The target is a bacterial protein containing a transcriptional coactivator p15 (PC4) C-terminal domain.

Target sequence: MFENIDDITVDYEEDGRQLVQEMDKVVLSKGQWTTILFRYRQYDPKLDDFGPDRYSIRRYRKMSGSFKPQSKFTISSAKQAKMIVETLNRWVEESGAE

Starting antibody Fv: VH: QVQLQESGPGLVKPSETLSLTCTVSGFSISDYDLHWVRQAPGKGLEWLGVILSDGKTYYNTPFTSRLTISVDTSKNQFSLKLSSVTAADTAVYYCARGHGRNSLHWGQGTLVTVSS VL: EIVLTQSPDFQSVTPKEKVTITCRASQSVKYSLHWYQQKPDQSPKLLIKHVNMSVSGIPSRFSGSGSGTDFTLTINSLEAEDAATYYCQQTFGFPLTFGQGTKLEIK

This is the structural model for those sequences.
């Protein structure tokens, strides 16, 4: 459980072995509901090393002085990430052109 | 199984272009990031630059005007060109394979001497 | 640019001793810090990847530790064959950078 947003991480290890490495995070919104975009990597046993960057959007609710995980969405590939970015940018621009 | 081998002239005259080729086996260069690193005699390791699998290049700041890294996927080779060389460019040159933020797989290294 | 500073630059050591080499990064490199061994006329050889992860074929006397900006390579019982120059390297961001090297010699 995390009491501070700065301490929220997706880092994960088992028996001293790193399985998930957080590479970056961006806080998208703060408050009782906190949304964070993570960039991370996962250990791939076939490579005996880490795979490509992956991305997830995670939501946390502040309850009793700590941030508790509520939901996550995993962006499964760079292709999906690019499609999301391009589509959202277009939709936002369409609204602004109004 | 993964192997990288540098080749090219061991002697280059000042002001000319240093040109090296890295021939690889055990992997397809189109799937990886391809680096050049050098080491002057008795000195430390110096990263020169990379060409990523998508074709983007990043060069270390001192070399941005002189360095070109390119690929030939049909030959499973990539190359280094360093223009306007001086004696300060005398070094062992290594090619290396990278993948994201993972450590490098190194070639054998080749000494290039810049001398009249 | 992320500067990696190793300490010491040079150390003369006795076989069987425990040796530690430190690497300090000018900013966080997260887990993307690796250690190499280099003997004369050879390419660098990977010892430890991602701070503390073992590499196949490397003796268990080599271990890594640290986090963020402060990292340590440990040799837990020095062998004569371990006389070499050691480098830390970060792959967190471009340009990739190396520590200046630590030369170990046998007394």
């Amino acid at each position: 459980m995390f009491e501070n947003i700065d301490d929220i991480t997706v880092d994960y290890e088992e028996d001293g072995r790193q399985l998930v490495q957080e590479m970056d995070k961006v806080v998208l919104s703060k408050g009782q509901w906190t949304t964070i975009l993570f960039r991370y990597r996962q250990y791939d046993p076939k490579l005996d090393d880490f795979g490509p960057d992956r991305y997830s959007i995670r939501r946390y609710r502040k309850m009793s002085g700590s941030f508790k995980p509520q939901s996550k969405f995993t962006i499964s590939s760079a292709k999906q990430a690019k499609m999301i970015v391009e589509t959202l940018n277009r939709w936002v621009e369409e609204s602004g052109a109004e | 199984q993964v192997q990288l081998q540098e080749s090219g002239p061991g002697l280059v005259k000042p002001s000319e272009t240093l040109s090296l080729t890295c021939t690889v086996s055990g992997f397809s260069i189109s799937d990886y990031d391809l680096h050049w690193v050098r080491q002057a005699p008795g000195k430390g390791l110096e990263w020169l630059g990379v060409i990523l699998s998508d074709g983007k290049t990043y060069y270390n700041t001192p070399f941005t005007s002189r360095l070109t890294i390119s690929v030939d996927t049909s030959k499973n080779q990539f190359s280094l060109k360093l223009s306007s060389v001086t004696a300060a460019d005398t070094a062992v040159y290594y090619c290396a394979r990278g993948h994201g933020r993972n450590s490098l797989h190194w070639g054998q290294g080749t000494l290039v001497t810049v001398s009249s | 640019e992320i500067v990696l500073t190793q300490s010491p630059d040079f150390q003369s050591v006795t076989p069987k001793e425990k040796v530690t080499i430190t690497c300090r990064a000018s900013q966080s490199v997260k887990y993307s810090l690796h250690w190499y061994q280099q003997k004369p006329d050879q390419s660098p050889k990977l010892l430890i990847k991602h701070v503390n992860m073992s590499v196949s074929g490397i003796p268990s006397r080599f271990s890594g530790s640290g986090s963020g900006t402060d990292f340590t390579l440990t040799i837990n019982s020095l062998e004569a064959e371990d006389a070499a120059t050691y480098y830390c390297q970060q792959t967190f961001g471009f340009p990739l950078t190396f520590g200046q090297g630590t030369k170990l010699e046998i007394k």

Every structure and every effect on binding described here is computed rather than measured.

## Mutant 1: H:Arg101 and H:Asn102

Changing H:arginine 101 to phenylalanine and H:asparagine 102 to tyrosine decreases predicted affinity. (H: and L: mark the antibody's heavy and light chains, each numbered sequentially; target residues have no prefix.)

Both positions lie in the binding loop CDR-H3. H:Arg101 rests against Met23 and Arg41 and forms a salt bridge with Asp53, while H:Asn102 contacts Asp49 and hydrogen bonds to Arg41 and the Phe50 backbone. The mutant cannot be placed reliably on the target, so its contacts are unknown. Two bulky rings may fit this polar network poorly. The starting design remains the template, meaning the best design so far, on which each mutant is built.

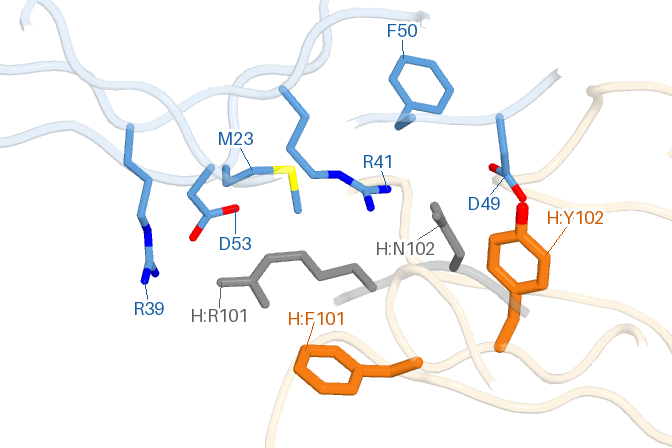
H:arginine 101 to phenylalanine and H:asparagine 102 to tyrosine are overlaid on the template's pose, with old side chains gray, new ones orange, and target residues including Arg41, Asp49 and Asp53 blue. These views use one predicted model apiece and draw its polar contacts as dashes; the text goes by what most predictions agree on, which may be fewer bonds.

## Mutant 2: L:Tyr31 and L:Asn52

With L:tyrosine 31 to asparagine and L:asparagine 52 to tyrosine, the modelled interface deteriorates. In the template, L:Tyr31 of CDR-L1 hydrogen bonds to Asp11 and lies across Asp11, Gln18 and Gln21, and L:Asn52 of CDR-L2 hydrogen bonds to Gln18. Shrinking one neighbour of Gln18 while enlarging another may spoil the fit, but no dependable pose shows how. Both substitutions are dropped.

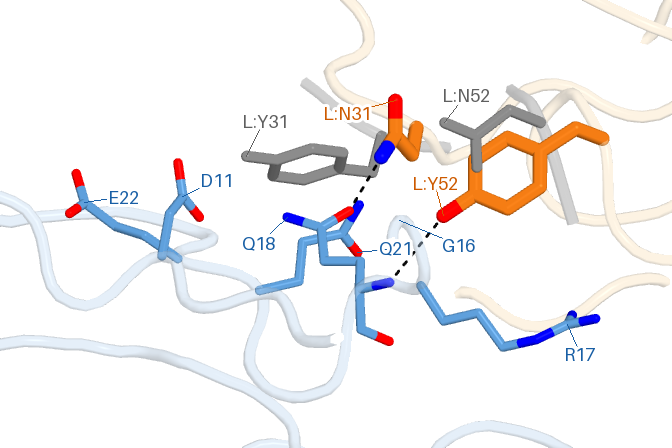
L:tyrosine 31 to asparagine and L:asparagine 52 to tyrosine appear with Asp11, Gln18 and Gln21.

## Mutant 3: H:His99

The substitution of H:histidine 99 to tyrosine is expected to help. The histidine, in CDR-H3, only grazes Leu47 and Phe50, whereas tyrosine settles against the target loop residues Leu47, Gly51 and Pro52. Its longer aromatic side chain probably reaches nonpolar surface that histidine leaves uncovered. This mutant becomes the template.

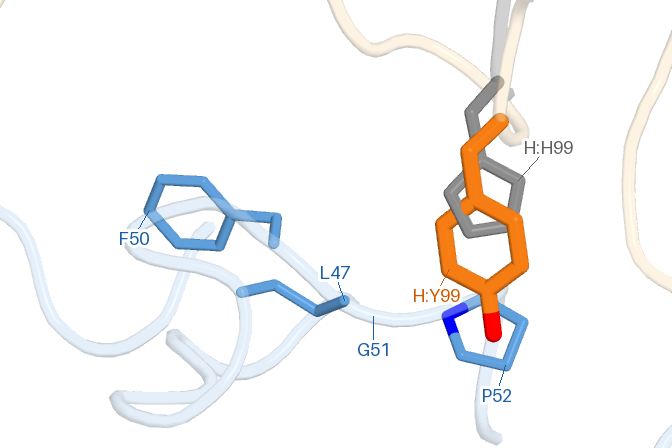
H:histidine 99 to tyrosine is shown beside Leu47, Phe50, Gly51 and Pro52.

## Mutant 4: H:Asn102 and L:Ser32

Combining H:asparagine 102 to glutamine with L:serine 32 to phenylalanine makes the antibody much less likely to bind, by the model. H:Asn102 contacts Asp49 and hydrogen bonds to the Phe50 backbone, while L:Ser32 in CDR-L1 just brushes Met23. The mutant's placement is uncertain. Glutamine's extra methylene could misalign the hydrogen bond, or phenylalanine could crowd the interface; the pair cannot separate these possibilities. The template stands.

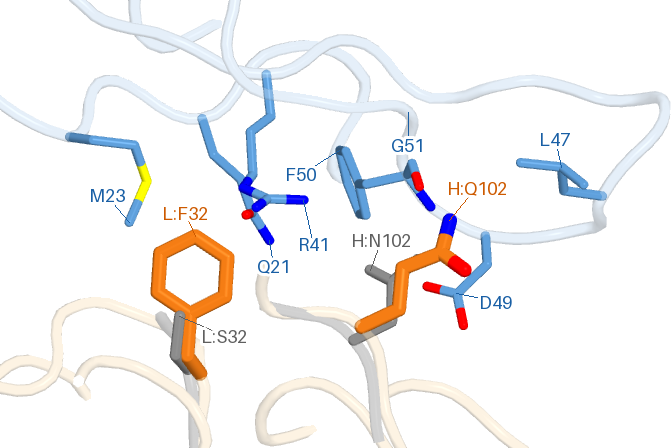
H:asparagine 102 to glutamine and L:serine 32 to phenylalanine are superimposed on the template's pose near Met23, Asp49 and Phe50.

## Mutant 5: L:Tyr31

Predicted affinity hardly moves on changing L:tyrosine 31 to threonine. The shorter side chain gives up the Asp11 hydrogen bond and only skims Gln18 and Gln21. Elsewhere, H:Tyr99 leaves Leu47, but L:Lys49 gains a salt bridge with Asp48, and H:Arg101 and L:Asn52 gain hydrogen bonds to the backbones of Glu22 and Gly16, respectively. These gains may offset the losses. The template keeps tyrosine.

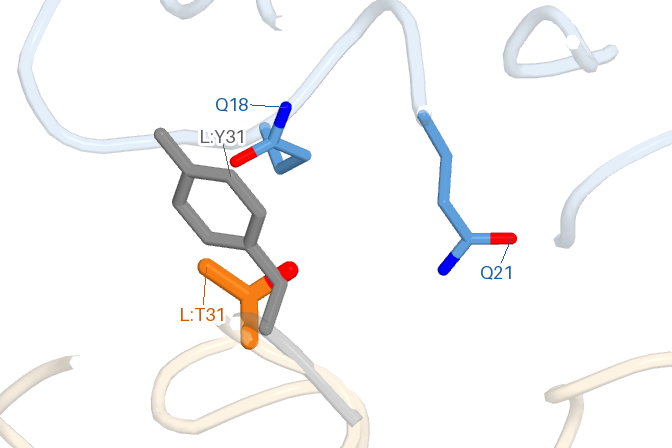
L:tyrosine 31 to threonine is drawn with Gln18 and Gln21, with the template laid onto the mutant's pose.

## Mutant 6: L:Phe92

Changing L:phenylalanine 92 to leucine is expected to make little difference. This CDR-L3 phenylalanine sits against Met23, which leucine scarcely reaches. Close packing by the ring therefore seems dispensable, although the substitution is not adopted.

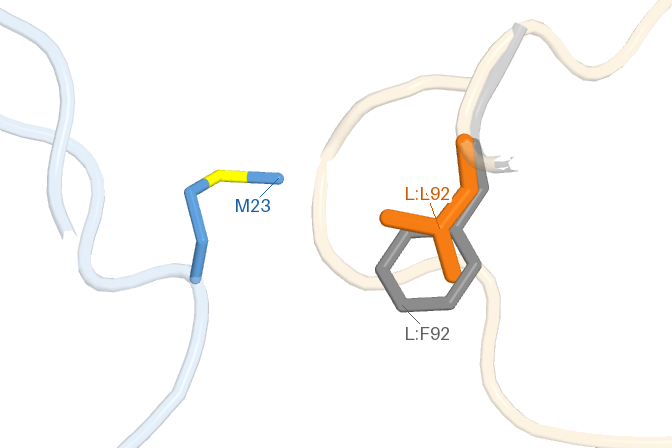
L:phenylalanine 92 to leucine is shown next to Met23.

## Mutant 7: H:Arg101

After H:arginine 101 to glutamine, the antibody is about as likely to bind, by the model. Arginine pairs with Asp53 but also brings its positive charge close to Arg39 and Arg41. Neutral glutamine makes only glancing contact with Met23 and those two arginines. Losing an attraction and a repulsion together may roughly cancel, which is why a salt bridge should be judged with its surroundings. Arginine stays.

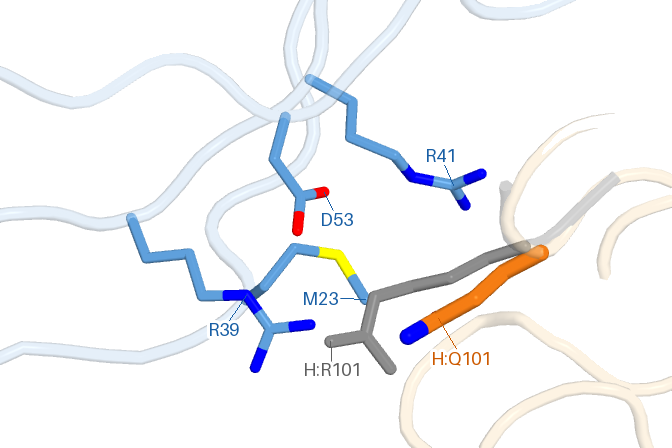
H:arginine 101 to glutamine appears among Met23, Arg39, Arg41 and Asp53.

## Mutant 8: H:Ile29

The change of H:isoleucine 29 to valine leaves predicted affinity essentially level. Neither side chain makes lasting contact with the target from this CDR-H1 position, so trimming one carbon plausibly matters little. The template is unchanged.

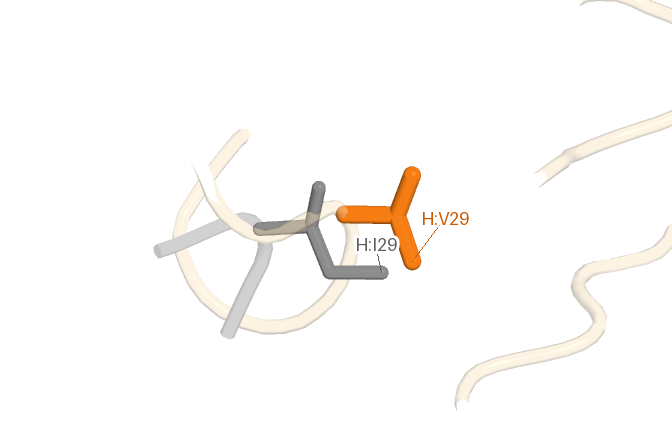
H:isoleucine 29 to valine is shown with no target residue near enough to draw.

## Mutant 9: L:Met53

Predicted affinity decreases with L:methionine 53 to serine. From CDR-L2, the flexible methionine lies against Gln18 and the rings of Tyr43 and Phe50. Serine retains only a faint contact with Gln18, and L:Lys49 also loses its packing against Asp49. This aromatic patch appears to need a longer, nonpolar partner, and methionine is retained.

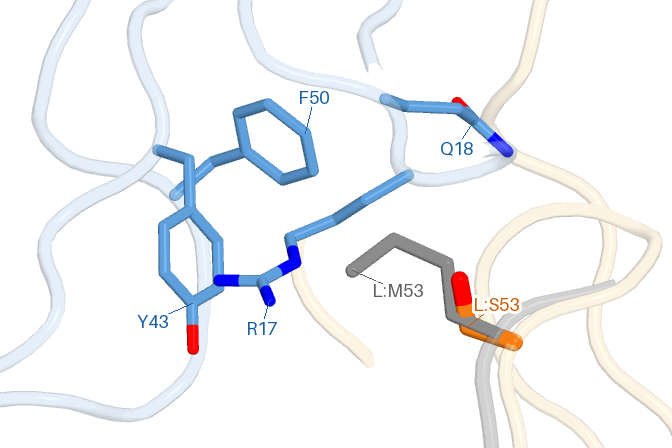
L:methionine 53 to serine is drawn with Gln18, Tyr43 and Phe50.

## Mutant 10: L:Lys49

Changing L:lysine 49 to tyrosine is expected to hurt badly. Although it belongs to the framework, this lysine hydrogen bonds to the Asp48 backbone and lies against Asp49, forming a salt bridge with it. With tyrosine, the model finds no convincing binding arrangement. The likely reason is that a rigid, neutral ring cannot replace a flexible, positive side chain beside two aspartates. Lysine stays.

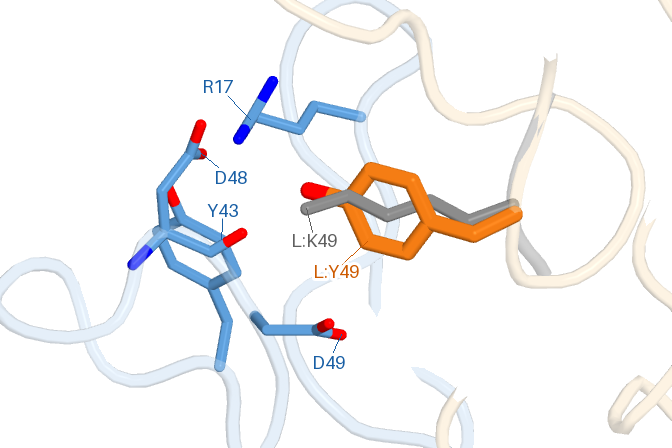
L:lysine 49 to tyrosine is overlaid on the template's pose beside Tyr43, Asp48 and Asp49.

## Mutant 11: L:Asn52

With L:asparagine 52 to glycine, the modelled interface is about as good as before. Glycine has no side chain to bond with Gln18. The L:His50 backbone also loses its bond to Gln18, and L:Met53 its packing against Phe50. The contacts do not explain why these losses cost so little. The substitution is not carried forward.

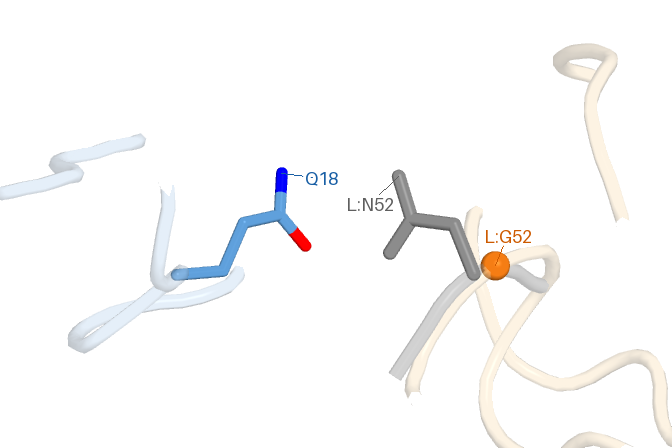
L:asparagine 52 to glycine is shown beside Gln18.

## Mutant 12: L:Tyr31 and L:His50

Pairing L:tyrosine 31 to arginine with L:histidine 50 to tyrosine sharply decreases predicted affinity. L:His50 in CDR-L2 hydrogen bonds to Asp49, leans on Phe50 and bonds to Gln18 through its backbone; L:Tyr31 covers Asp11, Gln18 and Gln21. No trustworthy pose emerges for the mutant. Because threonine is tolerated at L:31, the loss of histidine is a reasonable suspect, but a long, charged arginine could be disruptive too. Neither is kept.

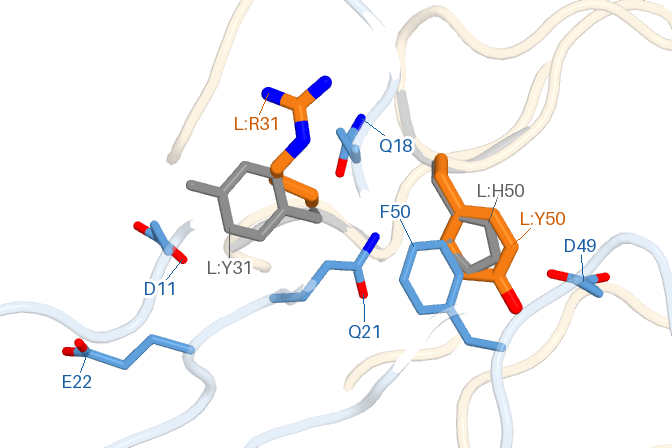
L:tyrosine 31 to arginine and L:histidine 50 to tyrosine are laid onto the template's pose near Asp11, Gln18, Asp49 and Phe50.

## Mutant 13: L:Asn52

The substitution of L:asparagine 52 to threonine is expected neither to help nor to hurt. Threonine, also small and polar, preserves the hydrogen bond to Gln18. Since glycine does about as well without it, that bond probably contributes little. The template keeps asparagine.

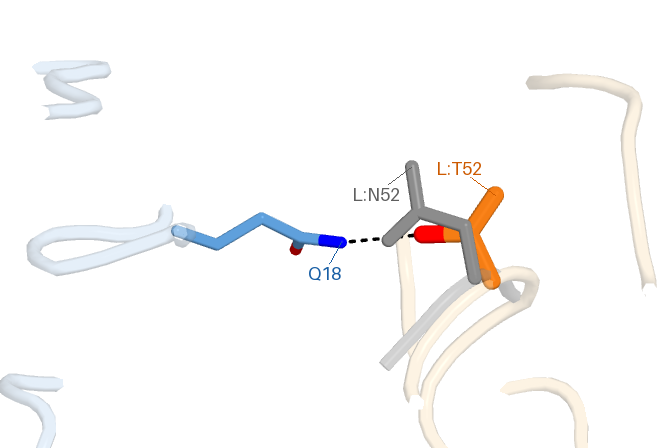
L:asparagine 52 to threonine appears with Gln18.

## Mutant 14: H:Gly100

On changing H:glycine 100 to tyrosine, the modelled interface improves. Glycine makes only marginal contact with Arg41, while the new CDR-H3 ring lies against Pro52. Its neighbour H:Tyr99 releases Gly51 and Pro52 but stays on Leu47. Aromatic rings often pack well against proline, and two tyrosines may cover this target loop better than one. This mutant becomes the template.

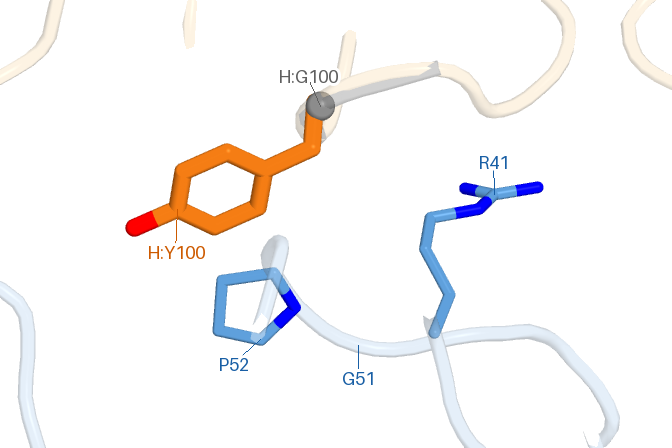
H:glycine 100 to tyrosine is shown with Arg41, Gly51 and Pro52.

## Mutant 15: L:Phe94

Predicted affinity holds roughly steady with L:phenylalanine 94 to tyrosine. Neither ring consistently reaches the target from this CDR-L3 position, so the added hydroxyl apparently finds no partner there. Phenylalanine remains.

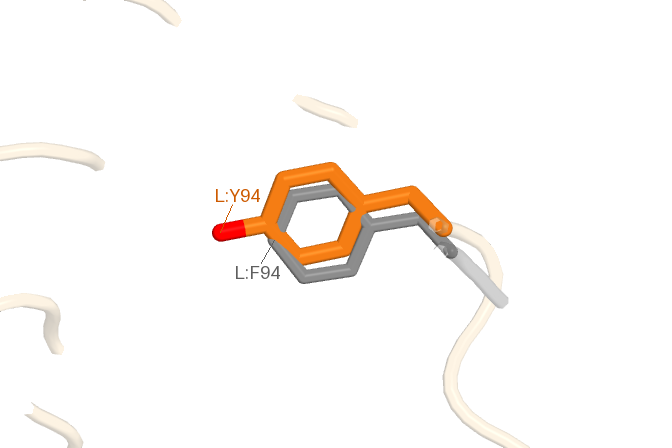
L:phenylalanine 94 to tyrosine appears with no target residue close enough to include.

## Mutant 16: H:Lys56 and H:Gly98

Together, H:lysine 56 to serine and H:glycine 98 to serine make the antibody more likely to bind, by the model. Neither position, in CDR-H2 and CDR-H3 respectively, has a stable target contact before or after. H:Arg101 changes partners, however: its backbone gains a hydrogen bond to Arg41, and it loses its Met23 packing, its Asp53 salt bridge and its proximity to the like-charged Arg39.

The benefit is presumably indirect. Serine could restrain CDR-H3 more than glycine does, or removing a lysine could ease repulsion from the target's arginines. Neither substitution can be credited alone, and both enter the template.

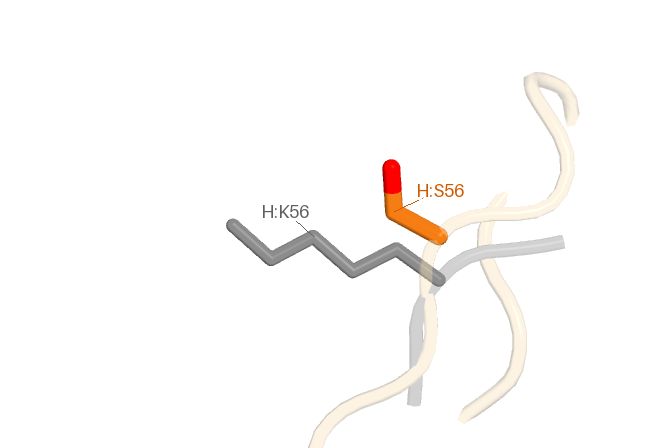
H:lysine 56 to serine is shown with no target residue within drawing range.

## Mutant 17: H:Tyr100 and L:Tyr31

With H:tyrosine 100 to proline and L:tyrosine 31 to phenylalanine, the modelled interface deteriorates severely. Proline makes a backbone hydrogen bond to Arg41 but abandons Pro52. Phenylalanine, lacking the hydroxyl, loses the Asp11 bond and packs only against Gln18. H:Asn102 also trades its Asp49 packing and Phe50 backbone bond for a hydrogen bond to Asp49. Given the tolerance for threonine at L:31, distortion of CDR-H3 by proline is plausible, though not isolated here. The template stands.

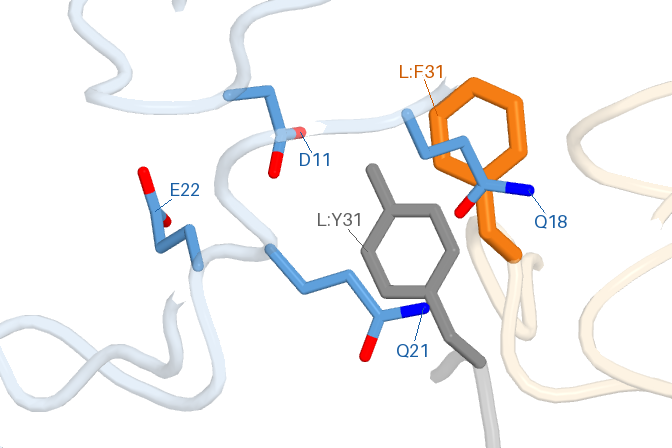
L:tyrosine 31 to phenylalanine is drawn with Asp11, Gln18 and Gln21.

## Mutant 18: L:His50

Changing L:histidine 50 to arginine decreases predicted affinity. Arginine still contacts Phe50, but it hydrogen bonds to Gln21 instead of Asp49 and carries positive charge close to Arg41. The backbone bond to Arg41 passes from H:Arg101 to H:Tyr100, and L:Tyr31 loses its packing against Gln18. Repulsion and the missing Asp49 bond probably outweigh the new contacts, and histidine stays.

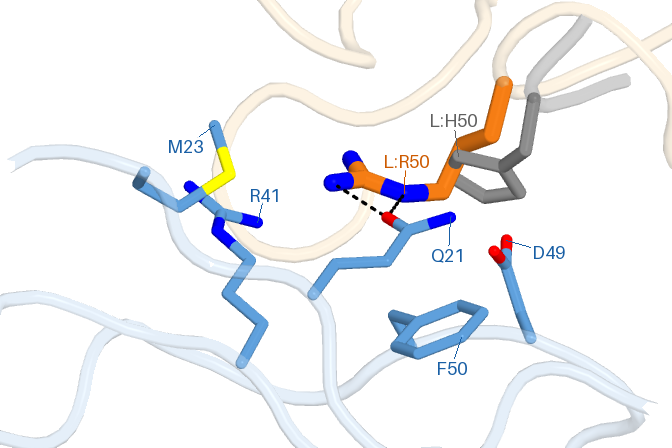
L:histidine 50 to arginine appears among Gln21, Arg41, Asp49 and Phe50.

## The resulting design

Mutant 16 is the best overall, with a confidently modelled interface and a large increase in predicted affinity over the start. It carries H:histidine 99 to tyrosine, H:glycine 100 to tyrosine, H:lysine 56 to serine and H:glycine 98 to serine.

Final sequence: VH: QVQLQESGPGLVKPSETLSLTCTVSGFSISDYDLHWVRQAPGKGLEWLGVILSDGSTYYNTPFTSRLTISVDTSKNQFSLKLSSVTAADTAVYYCARSYYRNSLHWGQGTLVTVSS VL: EIVLTQSPDFQSVTPKEKVTITCRASQSVKYSLHWYQQKPDQSPKLLIKHVNMSVSGIPSRFSGSGSGTDFTLTINSLEAEDAATYYCQQTFGFPLTFGQGTKLEIK

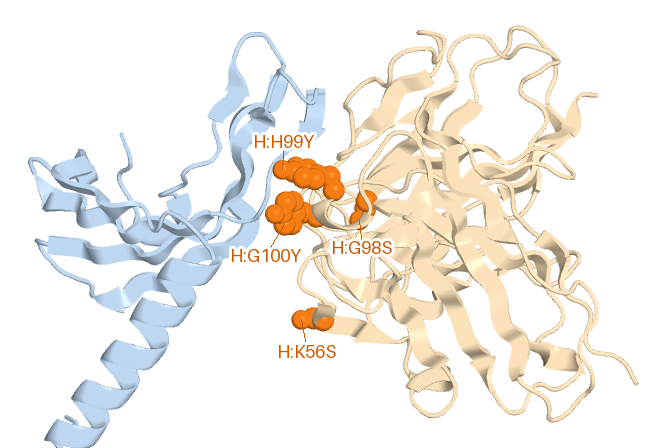
The whole final complex shows the target in pale blue and the antibody in pale orange, with side chains that differ from the start as orange spheres.

## What this target wants from a binder

The predictions favor a binder centred on the target stretch from Leu47 to Pro52. Its acidic part suits a positive lysine at L:49 and compact hydrogen-bonding side chains nearby: histidine at L:50 and, on evidence from paired substitutions only, asparagine at H:102. Its nonpolar surfaces suit tyrosines at H:99 and H:100, against Leu47 and Pro52, and a long hydrophobic side chain at L:53, against Phe50 and nearby Tyr43. Serines at H:56 and H:98 are favored as a pair, without direct contact.

The model tolerates the single substitutions tried at L:31, L:52, L:92 and H:101, even though these positions touch the target. It disfavors replacing L:Lys49 with a neutral ring, shortening L:Met53 to a small polar residue, and placing arginine at L:50 near Arg41. Two aromatics at H:101 and H:102, phenylalanine at L:32 and proline at H:100 also warrant caution, although each of these substitutions appears only in a double mutant.